# Side-chain swaps in an antibody against ribosomal protein L14e

The target is 50S ribosomal protein L14e from an Altiarchaeales archaeon.

Target sequence: MVAGSNPVGPTFGKISKNLKMIMKVGRVCRLVRGKYAGEYCVIVERLDKNFVVVDGDKIKRKKVNILHLEPLPDVIKIKKTYSSEKIKNLFRKEFLENYGK

Starting antibody Fv, with heavy (HC) and light (LC) chains each numbered sequentially: VH: EVQLVESGGDLVKPGGSLKLSCAASGFTFRNYDMSWVRQTPDKRLEWVATIVYNGVVTYYPDTVKGRFTISRDNAKNTLYLQMSSLKSEDTAMYYCTRDGDFDSPVEHFLEYWGQGTSVTVSS VL: NIMMTQSPSSLAVSAGEKVTMNCKSSQSLVGGYSGDNYLAWYQQKPGQSPKLLIYWASKRASGVPDRFTGSGSGTDFTLTISSVQTEDLAVYYCHQVLNDLGQTFGGGTKLEIK

Predicted structure:
């Protein structure tokens, strides 16, 4: 419901709701704000309508507002209990090693 | 019905090697993280190894690291534990375990256990 | 590693009695940004494999009778059986998965029925 169905001038509720549906556990994202802007990460936990927890290769696990993430089509199957070491290994193998192919 | 059937346990001398197998059925094997947990003769439970669903990541406690190798063949629905440089303290019942379903409340815990296969390391 | 200490190591009670057993961890098992307790209880009846009883410290696994109650948080956890049945003869283990690279079990509490 994101692409092609957003003809209504955005309301924060509608845009935020579409992002919430896309911003699920396992979604690969790019950080668009902060110290690590431009880095790739994966969502490991959904906290509430506005916040997720992300982890990645070059970032440590942290809470992030979903509006500060650019979602990619890639999804990696992960669990929130995976340590950052497990997440880094999976993220490298499943995404970074295949990125640009 | 979920079934986990271990095999390959045997009596082996110290320094020896042994390969355990766990045949899985009743679920889509390639979707689940799998572990080996052992129970020593004094009834203590010890985690031994974990492998993620797609096989690319494995983990071990220091007690077996470098001596044991967990692996899986998702085409054959089989989990393995290759044990080498066996010691008397490796004597135990070895259980194959499966985590709960992804997105289920129990996804992080050892929901299913096999019946175990017995390994004895003795002179 | 996170050390898990269970007490008592064994106890014997008559059917119908209330039983309480304890599990202590060497550090808090509260994890994730959700603040969940990464603790489970397993029941092992004689001659059987362990069976998941309680997860997330307090939630009963499928098919577990409501006489089993898990409680506690942080470093101190309790398994209570409100009215012990003869089929509850087992060893009960606590298990932490907060550090999935170093999972550990308690030493177990053996419950006997007089």
């Amino acid at each position: 419901m994101v692409a092609g169905s957003n003809p209504v001038g955005p309301t924060f509720g509608k845009i935020s709701k579409n992002l919430k549906m896309i911003m699920k556990v396992g979604r690969v994202c790019r950080l668009v704000r902060g110290k690590y802007a431009g880095e790739y990460c994966v969502i490991v936990e959904r906290l509430d309508k506005n916040f997720v927890v992300v982890d990645g290769d070059k970032i440590k696990r942290k809470k992030v507002n979903i509006l500060h993430l650019e979602p990619l089509p890639d999804v990696i199957k992960i669990k929130k209990t995976y340590s950052s070491e497990k997440i880094k290994n999976l993220f490298r193998k499943e995404f970074l090693e295949n990125y640009g192919k | 019905e979920v079934q986990l059937v271990e095999s390959g346990g045997d009596l082996v001398k110290p320094g020896g090697s042994l390969k355990l197998s766990c045949a899985a059925s009743g679920f889509t094997f390639r979707n689940y993280d799998m572990s080996w947990v052992r129970q020593t003769p004094d009834k203590r439970l010890e985690w031994v190894a974990t492998i993620v669903y797609n096989g690319v990541v494995t983990y071990y406690p220091d007690t077996v690291k470098g001596r044991f190798t967990i692996s899986r063949d998702n085409a054959k629905n089989t989990l393995y534990l290759q044990m080498s440089s066996l010691k008397s303290e490796d004597t135990a019942m070895y259980y194959c375990t499966r985590d709960g379903d992804f997105d289920s409340p129990v996804e992080h815990f050892l929901e299913y256990w096999g019946q175990g296969t017995s390994v004895t390391v003795s002179s | 590693n996170i050390m898990m200490t269970q007490s008592p190591s064994s106890l014997a009670v008559s059917a119908g009695e209330k039983v309480t057993m304890n599990c202590k961890s060497s550090q808090s098992l509260v994890g994730g940004y959700s603040g969940d307790n990464y603790l489970a209880w397993y029941q092992q009846k004689p001659g059987q494999s362990p069976k998941l009883l309680i997860y997330w410290a307090s939630k009963r696994a499928s098919g577990v009778p409501d006489r089993f109650t898990g409680s506690g948080s942080g470093t101190d956890f309790t398994l209570t059986i409100s009215s012990v049945q003869t089929e509850d003869l087992a060893v009960y283990y606590c298990h932490q998965v907060l550090n999935d690279l170093g999972q550990t079990f308690g030493g177990g509490t053996k419950l006997e029925i007089k």

All structures and binding changes here are computed predictions, not measurements.

## HC Y53F/LC Y33L

HC Y53, in CDR-H2, lies against target K77 and hydrogen-bonds to its backbone. LC Y33, in CDR-L1, rests on target V53, K62 and K63. What this pair does is sharply reduce predicted binding, leaving no reliable bound structure. Losing the HC hydroxyl, the LC ring or both could be responsible.

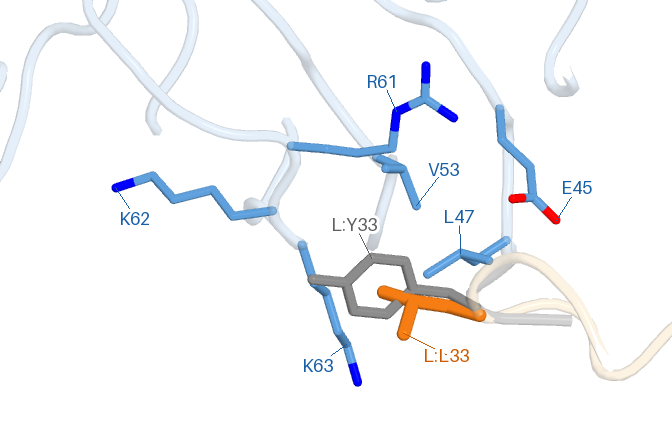
LC Y33L near target V53, K62 and K63, with the old side chain gray, the new one orange and target residues blue. These views use one predicted model apiece and draw its polar contacts as dashes; the discussion ignores those that don't recur across predictions.

## LC Y33W/L101I

LC Y33 is swapped again, alongside LC L101, which contacts target E85 from CDR-L3. Following these swaps, modelled binding is essentially unaltered, so the starting sequence remains the working design. Tryptophan keeps target V53 and K63, isoleucine keeps E85, and LC D100 loses its salt bridge to target K86. Preserving side-chain character probably preserves most of the fit.

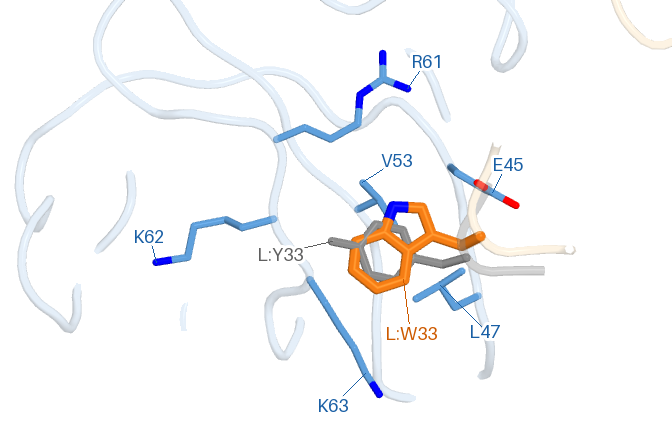
LC Y33W beside target V53, K62 and K63.

## LC S34V/D36Y

In CDR-L1, LC S34 grazes target E45 and K80, and LC D36 grazes K80. As far as predicted binding goes, this candidate is detrimental. Valine only brushes target E45, and tyrosine K80. Removing a negative charge near lysine may contribute, but such faint contacts explain little.

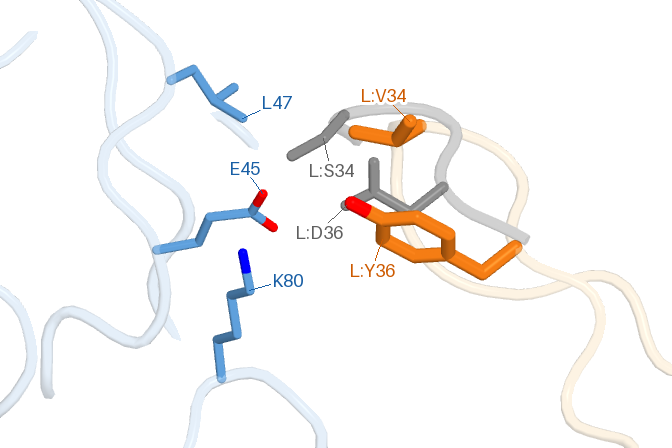
LC S34V/D36Y near target E45, L47 and K80.

## HC D33H/Y59R

HC D33, in CDR-H1, hydrogen-bonds to target Y82. HC Y59, in CDR-H2, lies along target K86 and hydrogen-bonds to its backbone and to N89. Scoring these swaps suggests far poorer binding, and the complex cannot be modelled with confidence. Removing an acid and adding a base plausibly suits this lysine-rich surface badly.

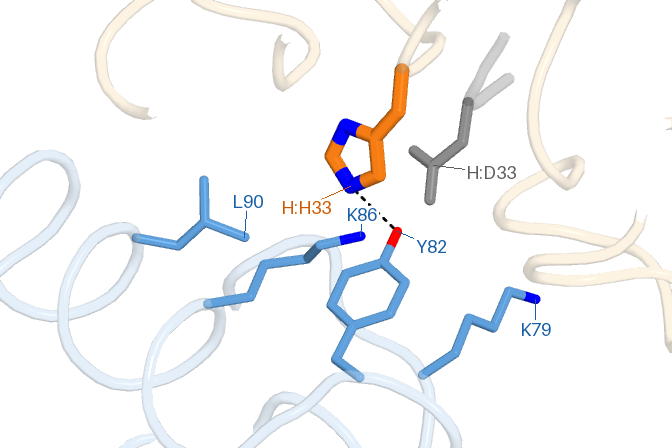
HC D33H among target K79, Y82, K86 and L90.

## HC H108S/LC S34W

HC H108, in CDR-H3, touches and hydrogen-bonds to target T81, while LC S34 hardly reaches target E45 and K80. Versus the working design, this candidate is predicted to bind better, and both swaps are carried forward.

Serine keeps the T81 interactions. Tryptophan hydrogen-bonds to target E45 and covers L47, and HC E107 gains contact with target K80. Meanwhile, LC Y33 loses target K62 and LC D100 its bridge to K86. The indole, offering both a donor and a broad nonpolar face, may explain the gain, although neither swap is tested alone.

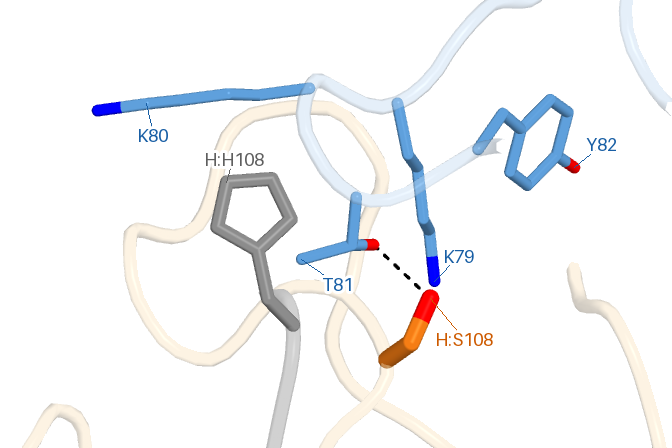
HC H108S beside target K79, K80, T81 and Y82.

## HC E107Y

HC E107, in CDR-H3, hydrogen-bonds through its backbone to target K79, bonds to the K80 backbone, and lies against K80 and T81. Predicted affinity following this swap is roughly maintained, and the working design stands.

Tyrosine keeps the K79 bond and spreads across target K79 to T81, but gives up the K80 bond. LC D36 and LC W56 also lose their hold on target K80, and HC S108 its packing against T81. Gains and losses apparently cancel.

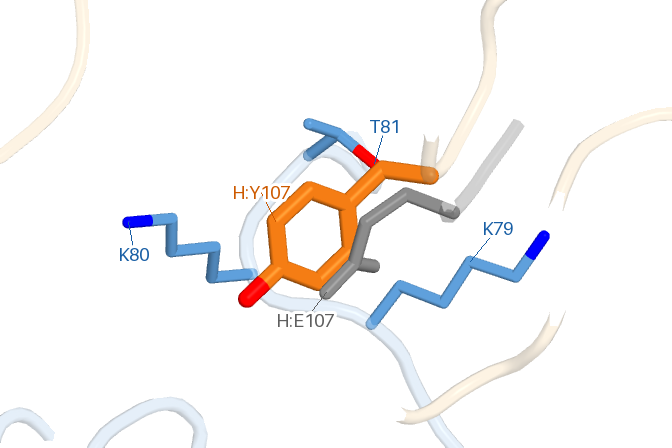
HC E107Y against target K79, K80 and T81.

## HC N31K/D101N

HC N31, in CDR-H1, hydrogen-bonds to target K77, and HC D101, in CDR-H3, sits at the edge of target K79. What these swaps do is reduce modelled binding.

The new lysine finds no lasting partner, and asparagine remains peripheral. HC D33 gains a salt bridge to target K79, but hydrogen bonds from HC E107 to K79 and LC W34 to E45 disappear. Both swaps make the binder more positive near target lysines, a likely penalty.

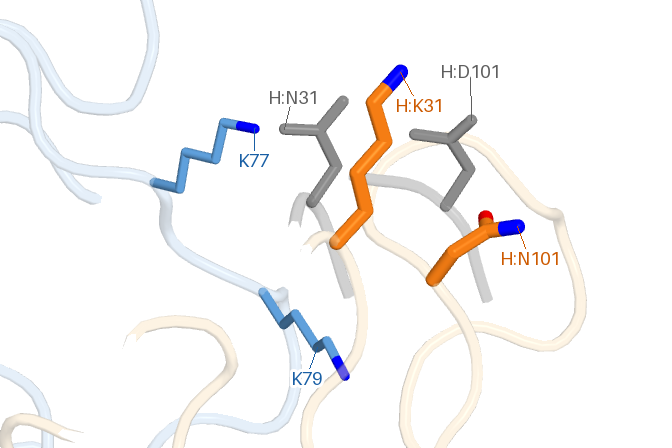
HC N31K/D101N near target K77 and K79.

## HC F102R/LC Y38N

HC F102, in CDR-H3, lies across target K77, I78 and K79, while LC Y38, in CDR-L1, meets target T81. Following these swaps, predicted binding is greatly reduced, with no dependable docking arrangement. Aromatic rings can nestle against the hydrocarbon stems of lysines and the methyl of threonine, and these polar replacements probably do so poorly.

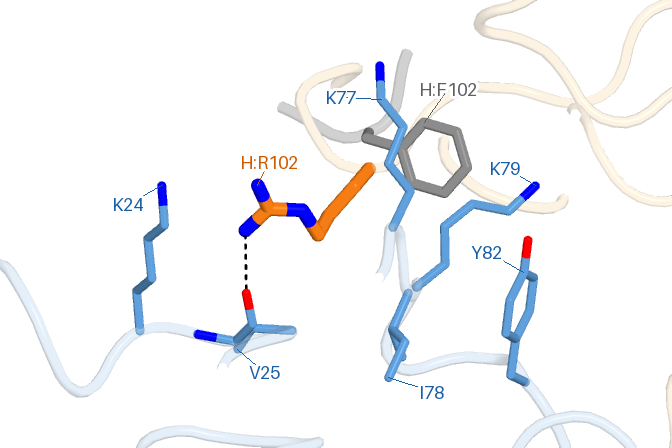
HC F102R near target K77, I78 and K79.

## HC E107Y/LC L101I

Two earlier swaps now meet: HC E107 sits along target K79 to T81, and LC L101 touches target E85. For predicted binding, the combination is beneficial, and both join the working design.

Tyrosine makes the same trades as before, and isoleucine still touches target E85. Since HC E107Y alone is neutral, the isoleucine appears to tip the balance in this background. It shows no benefit alongside LC Y33W, however, and the contacts do not explain the gain.

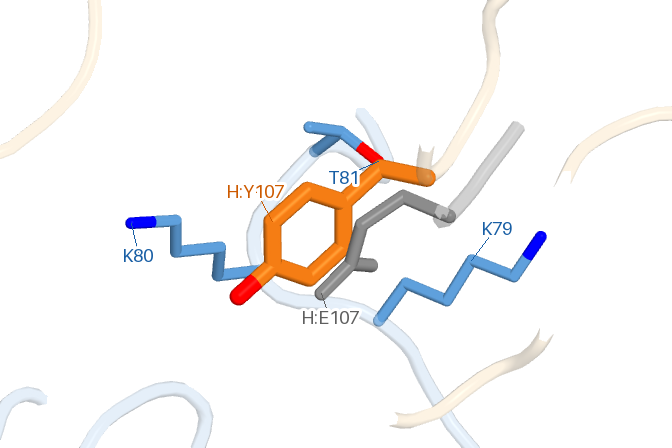
HC E107Y alongside target K79, K80 and T81.

## HC Y59R/LC Y33D

HC Y59 contacts target K86 and hydrogen-bonds to N89. LC Y33 now covers target L47, V53 and K63, hydrogen-bonding to the last. Scoring this candidate suggests much weaker binding, and its placement is uncertain. Aspartate might pair with target K63 but cannot cover the nonpolar residues, while arginine risks repulsion from K86.

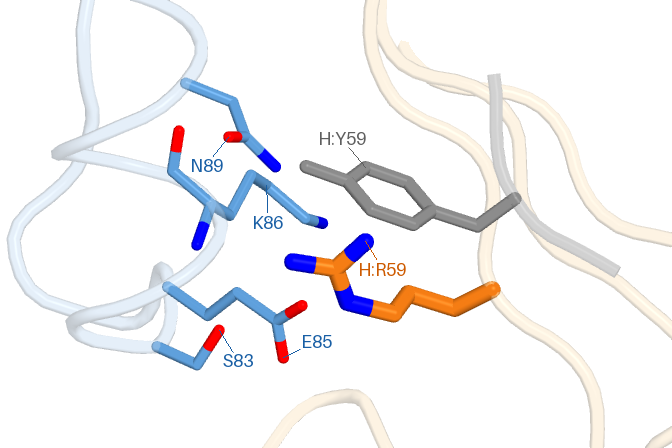
HC Y59R near target E85, K86 and N89.

## HC N54E/Y59R

HC N54, in CDR-H2, hydrogen-bonds to target E94, while HC Y59 engages K86 and N89. Versus the working design, this pair is expected to bind far worse, and no trustworthy complex emerges. Each swap puts like charges together. HC Y59R has now fared badly with three different partners, which casts suspicion on it without isolating its effect.

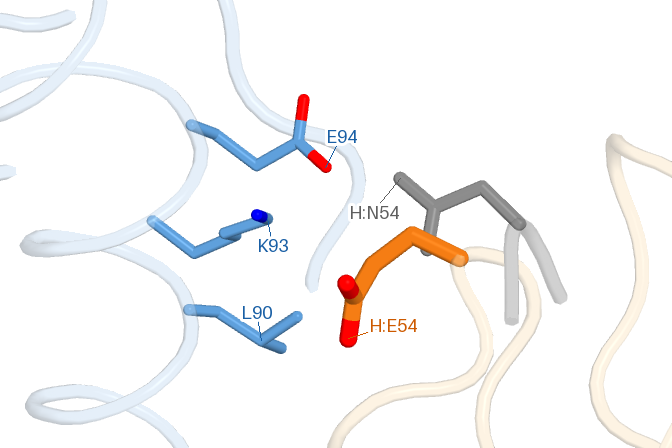
HC N54E near target L90, K93 and E94.

## HC D99S/S108G

In CDR-H3, HC D99 forms a salt bridge with target K79, and HC S108 hydrogen-bonds to target T81. Computed affinity following these swaps decreases steeply.

Serine still hydrogen-bonds to K79, and glycine reaches T81 through its backbone. HC D33 shifts its salt bridge from target K86 to K79. A neutral hydrogen bond may be a poor substitute for the charge pair, and glycine may also loosen the loop.

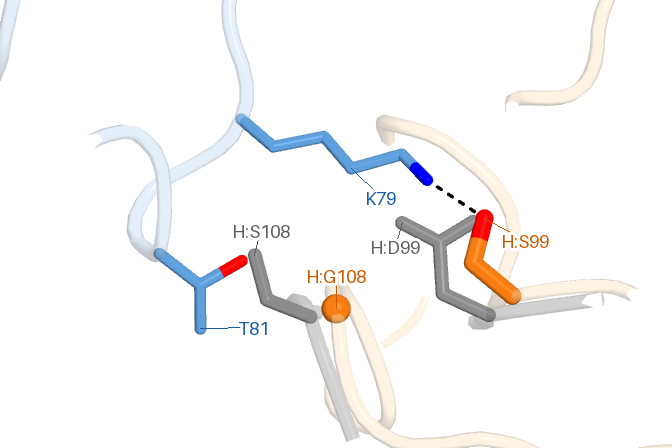
HC D99S/S108G beside target K79 and T81.

## HC Y53R/F102L

HC Y53 and HC F102 both lie against target K77, with the phenylalanine extending over I78 and K79. What this candidate does is greatly weaken predicted binding, leaving the bound geometry unresolved. Arginine brings positive charge toward K77 and leucine offers less flat surface, so either could undermine this contact.

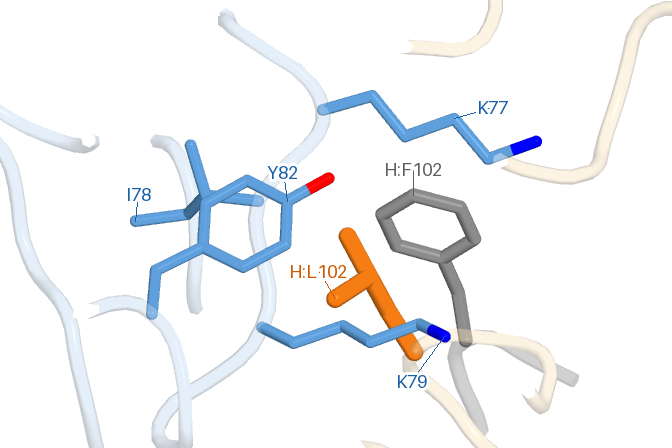
HC F102L near target K77, I78 and K79, with the variant laid onto the earlier design's pose.

## HC G100W/S108N

HC G100, in CDR-H3, hydrogen-bonds through its backbone to target K79, and HC S108 bonds to target T81. Following these swaps, modelled binding drops sharply, and no convincing complex forms. Tryptophan probably crowds a close backbone approach, though the asparagine may contribute too.

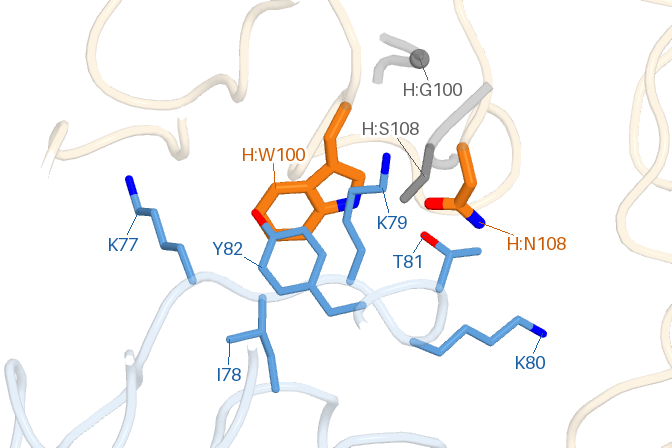
HC G100W/S108N beside target K77 to Y82.

## LC V97I

LC V97, in CDR-L3, has no persistent target contact. As far as predicted binding goes, this swap is about neutral, and it is not kept. Isoleucine just reaches target T81, LC D36 regains its salt bridge to target K80, and HC D33 loses its bridge to K86. The extra carbon seems too peripheral to matter.

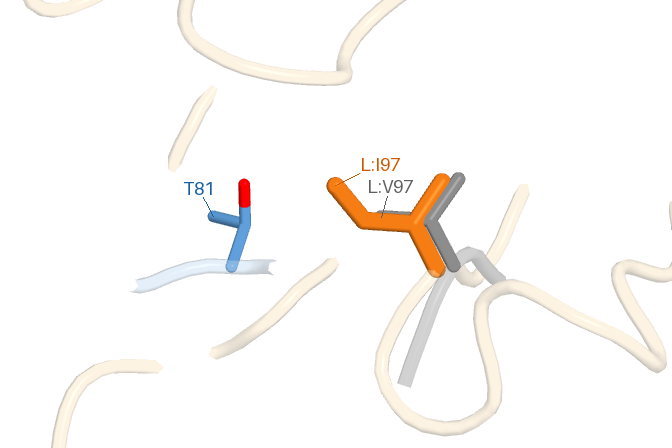
LC V97I near target T81.

## HC G100Q/LC I101N

HC G100 bonds to target K79 through its backbone, and LC I101 rests against target E85. Scoring the pair suggests far poorer binding.

Glutamine hydrogen-bonds to target T81 and touches Y82, while asparagine only skims E85. Despite some new packing elsewhere, HC D99 and HC Y107 lose their bonds to target K79, and HC N31 its bond to K77. As with tryptophan, a side chain at HC 100 may displace the loop, costing more than its own contacts supply.

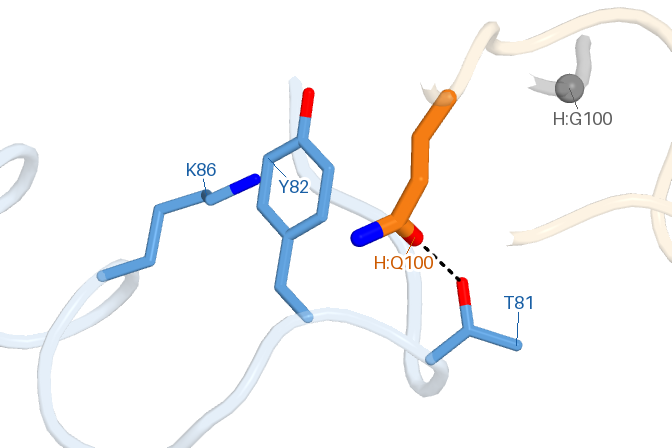
HC G100Q near target T81, Y82 and K86, with the old binder laid onto the new pose.

## HC V57N

HC V57, in CDR-H2, touches target N89 and L90 on a helix. Versus the working design, this candidate is predicted to bind better, and it is adopted.

Asparagine keeps N89, while HC Y53 takes over contact with L90. The gain belongs to this single swap, but no new hydrogen bond accounts for it. A polar side chain may simply suit the neighborhood of N89 while letting the tyrosine settle against the leucine.

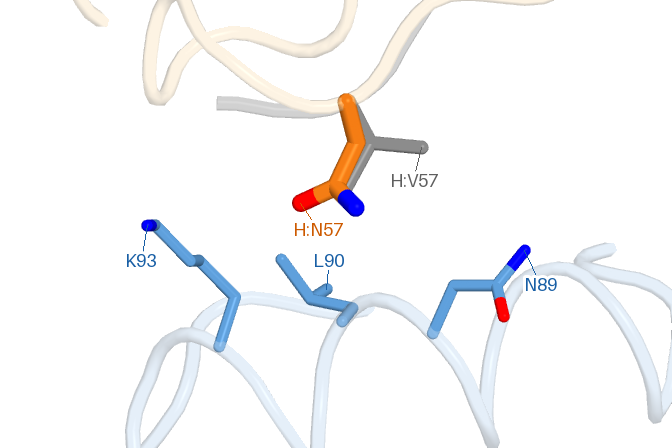
HC V57N beside target N89, L90 and K93.

## What the target wants from a binder

The best design carries HC V57N/E107Y/H108S and LC S34W/L101I. It is predicted to bind far better than the start, with a confidently modelled interface.

Final sequence: VH: EVQLVESGGDLVKPGGSLKLSCAASGFTFRNYDMSWVRQTPDKRLEWVATIVYNGVNTYYPDTVKGRFTISRDNAKNTLYLQMSSLKSEDTAMYYCTRDGDFDSPVYSFLEYWGQGTSVTVSS VL: NIMMTQSPSSLAVSAGEKVTMNCKSSQSLVGGYWGDNYLAWYQQKPGQSPKLLIYWASKRASGVPDRFTGSGSGTDFTLTISSVQTEDLAVYYCHQVLNDIGQTFGGGTKLEIK

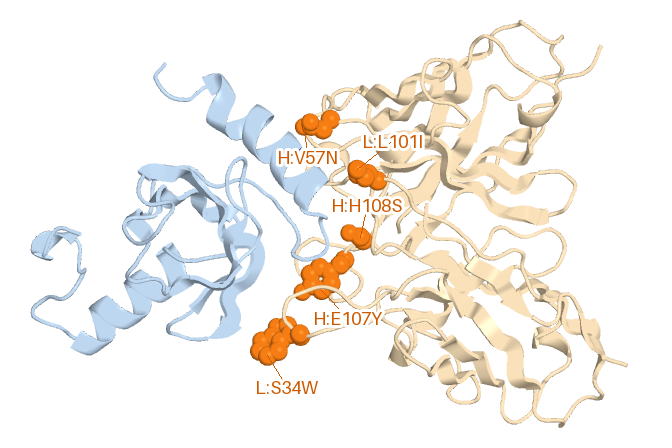
The final complex, with the target pale blue, the binder pale orange and side chains that differ from the start as orange spheres.

The predictions favor a close grip on the target loop from K77 to S83. That means aromatic rings at HC 53 and 102, an acid at HC 99 for target K79, glycine at HC 100, and a small hydrogen-bonding residue at HC 108 for target T81. Tyrosine fits at HC 107, with a gain only alongside LC I101.

Against the target helix, they favor tyrosine at HC 59, asparagine at HC 54 and 57, and isoleucine at LC 101. Against the strands bearing target E45, L47, V53 and K63, they favor large aromatics at LC 33 and 34.

They disfavor added positive charge near target lysines, acid facing target E94, bulk at HC 100, and loss of the contacting rings. Most of these lessons come from paired swaps, so each position's individual role remains an inference.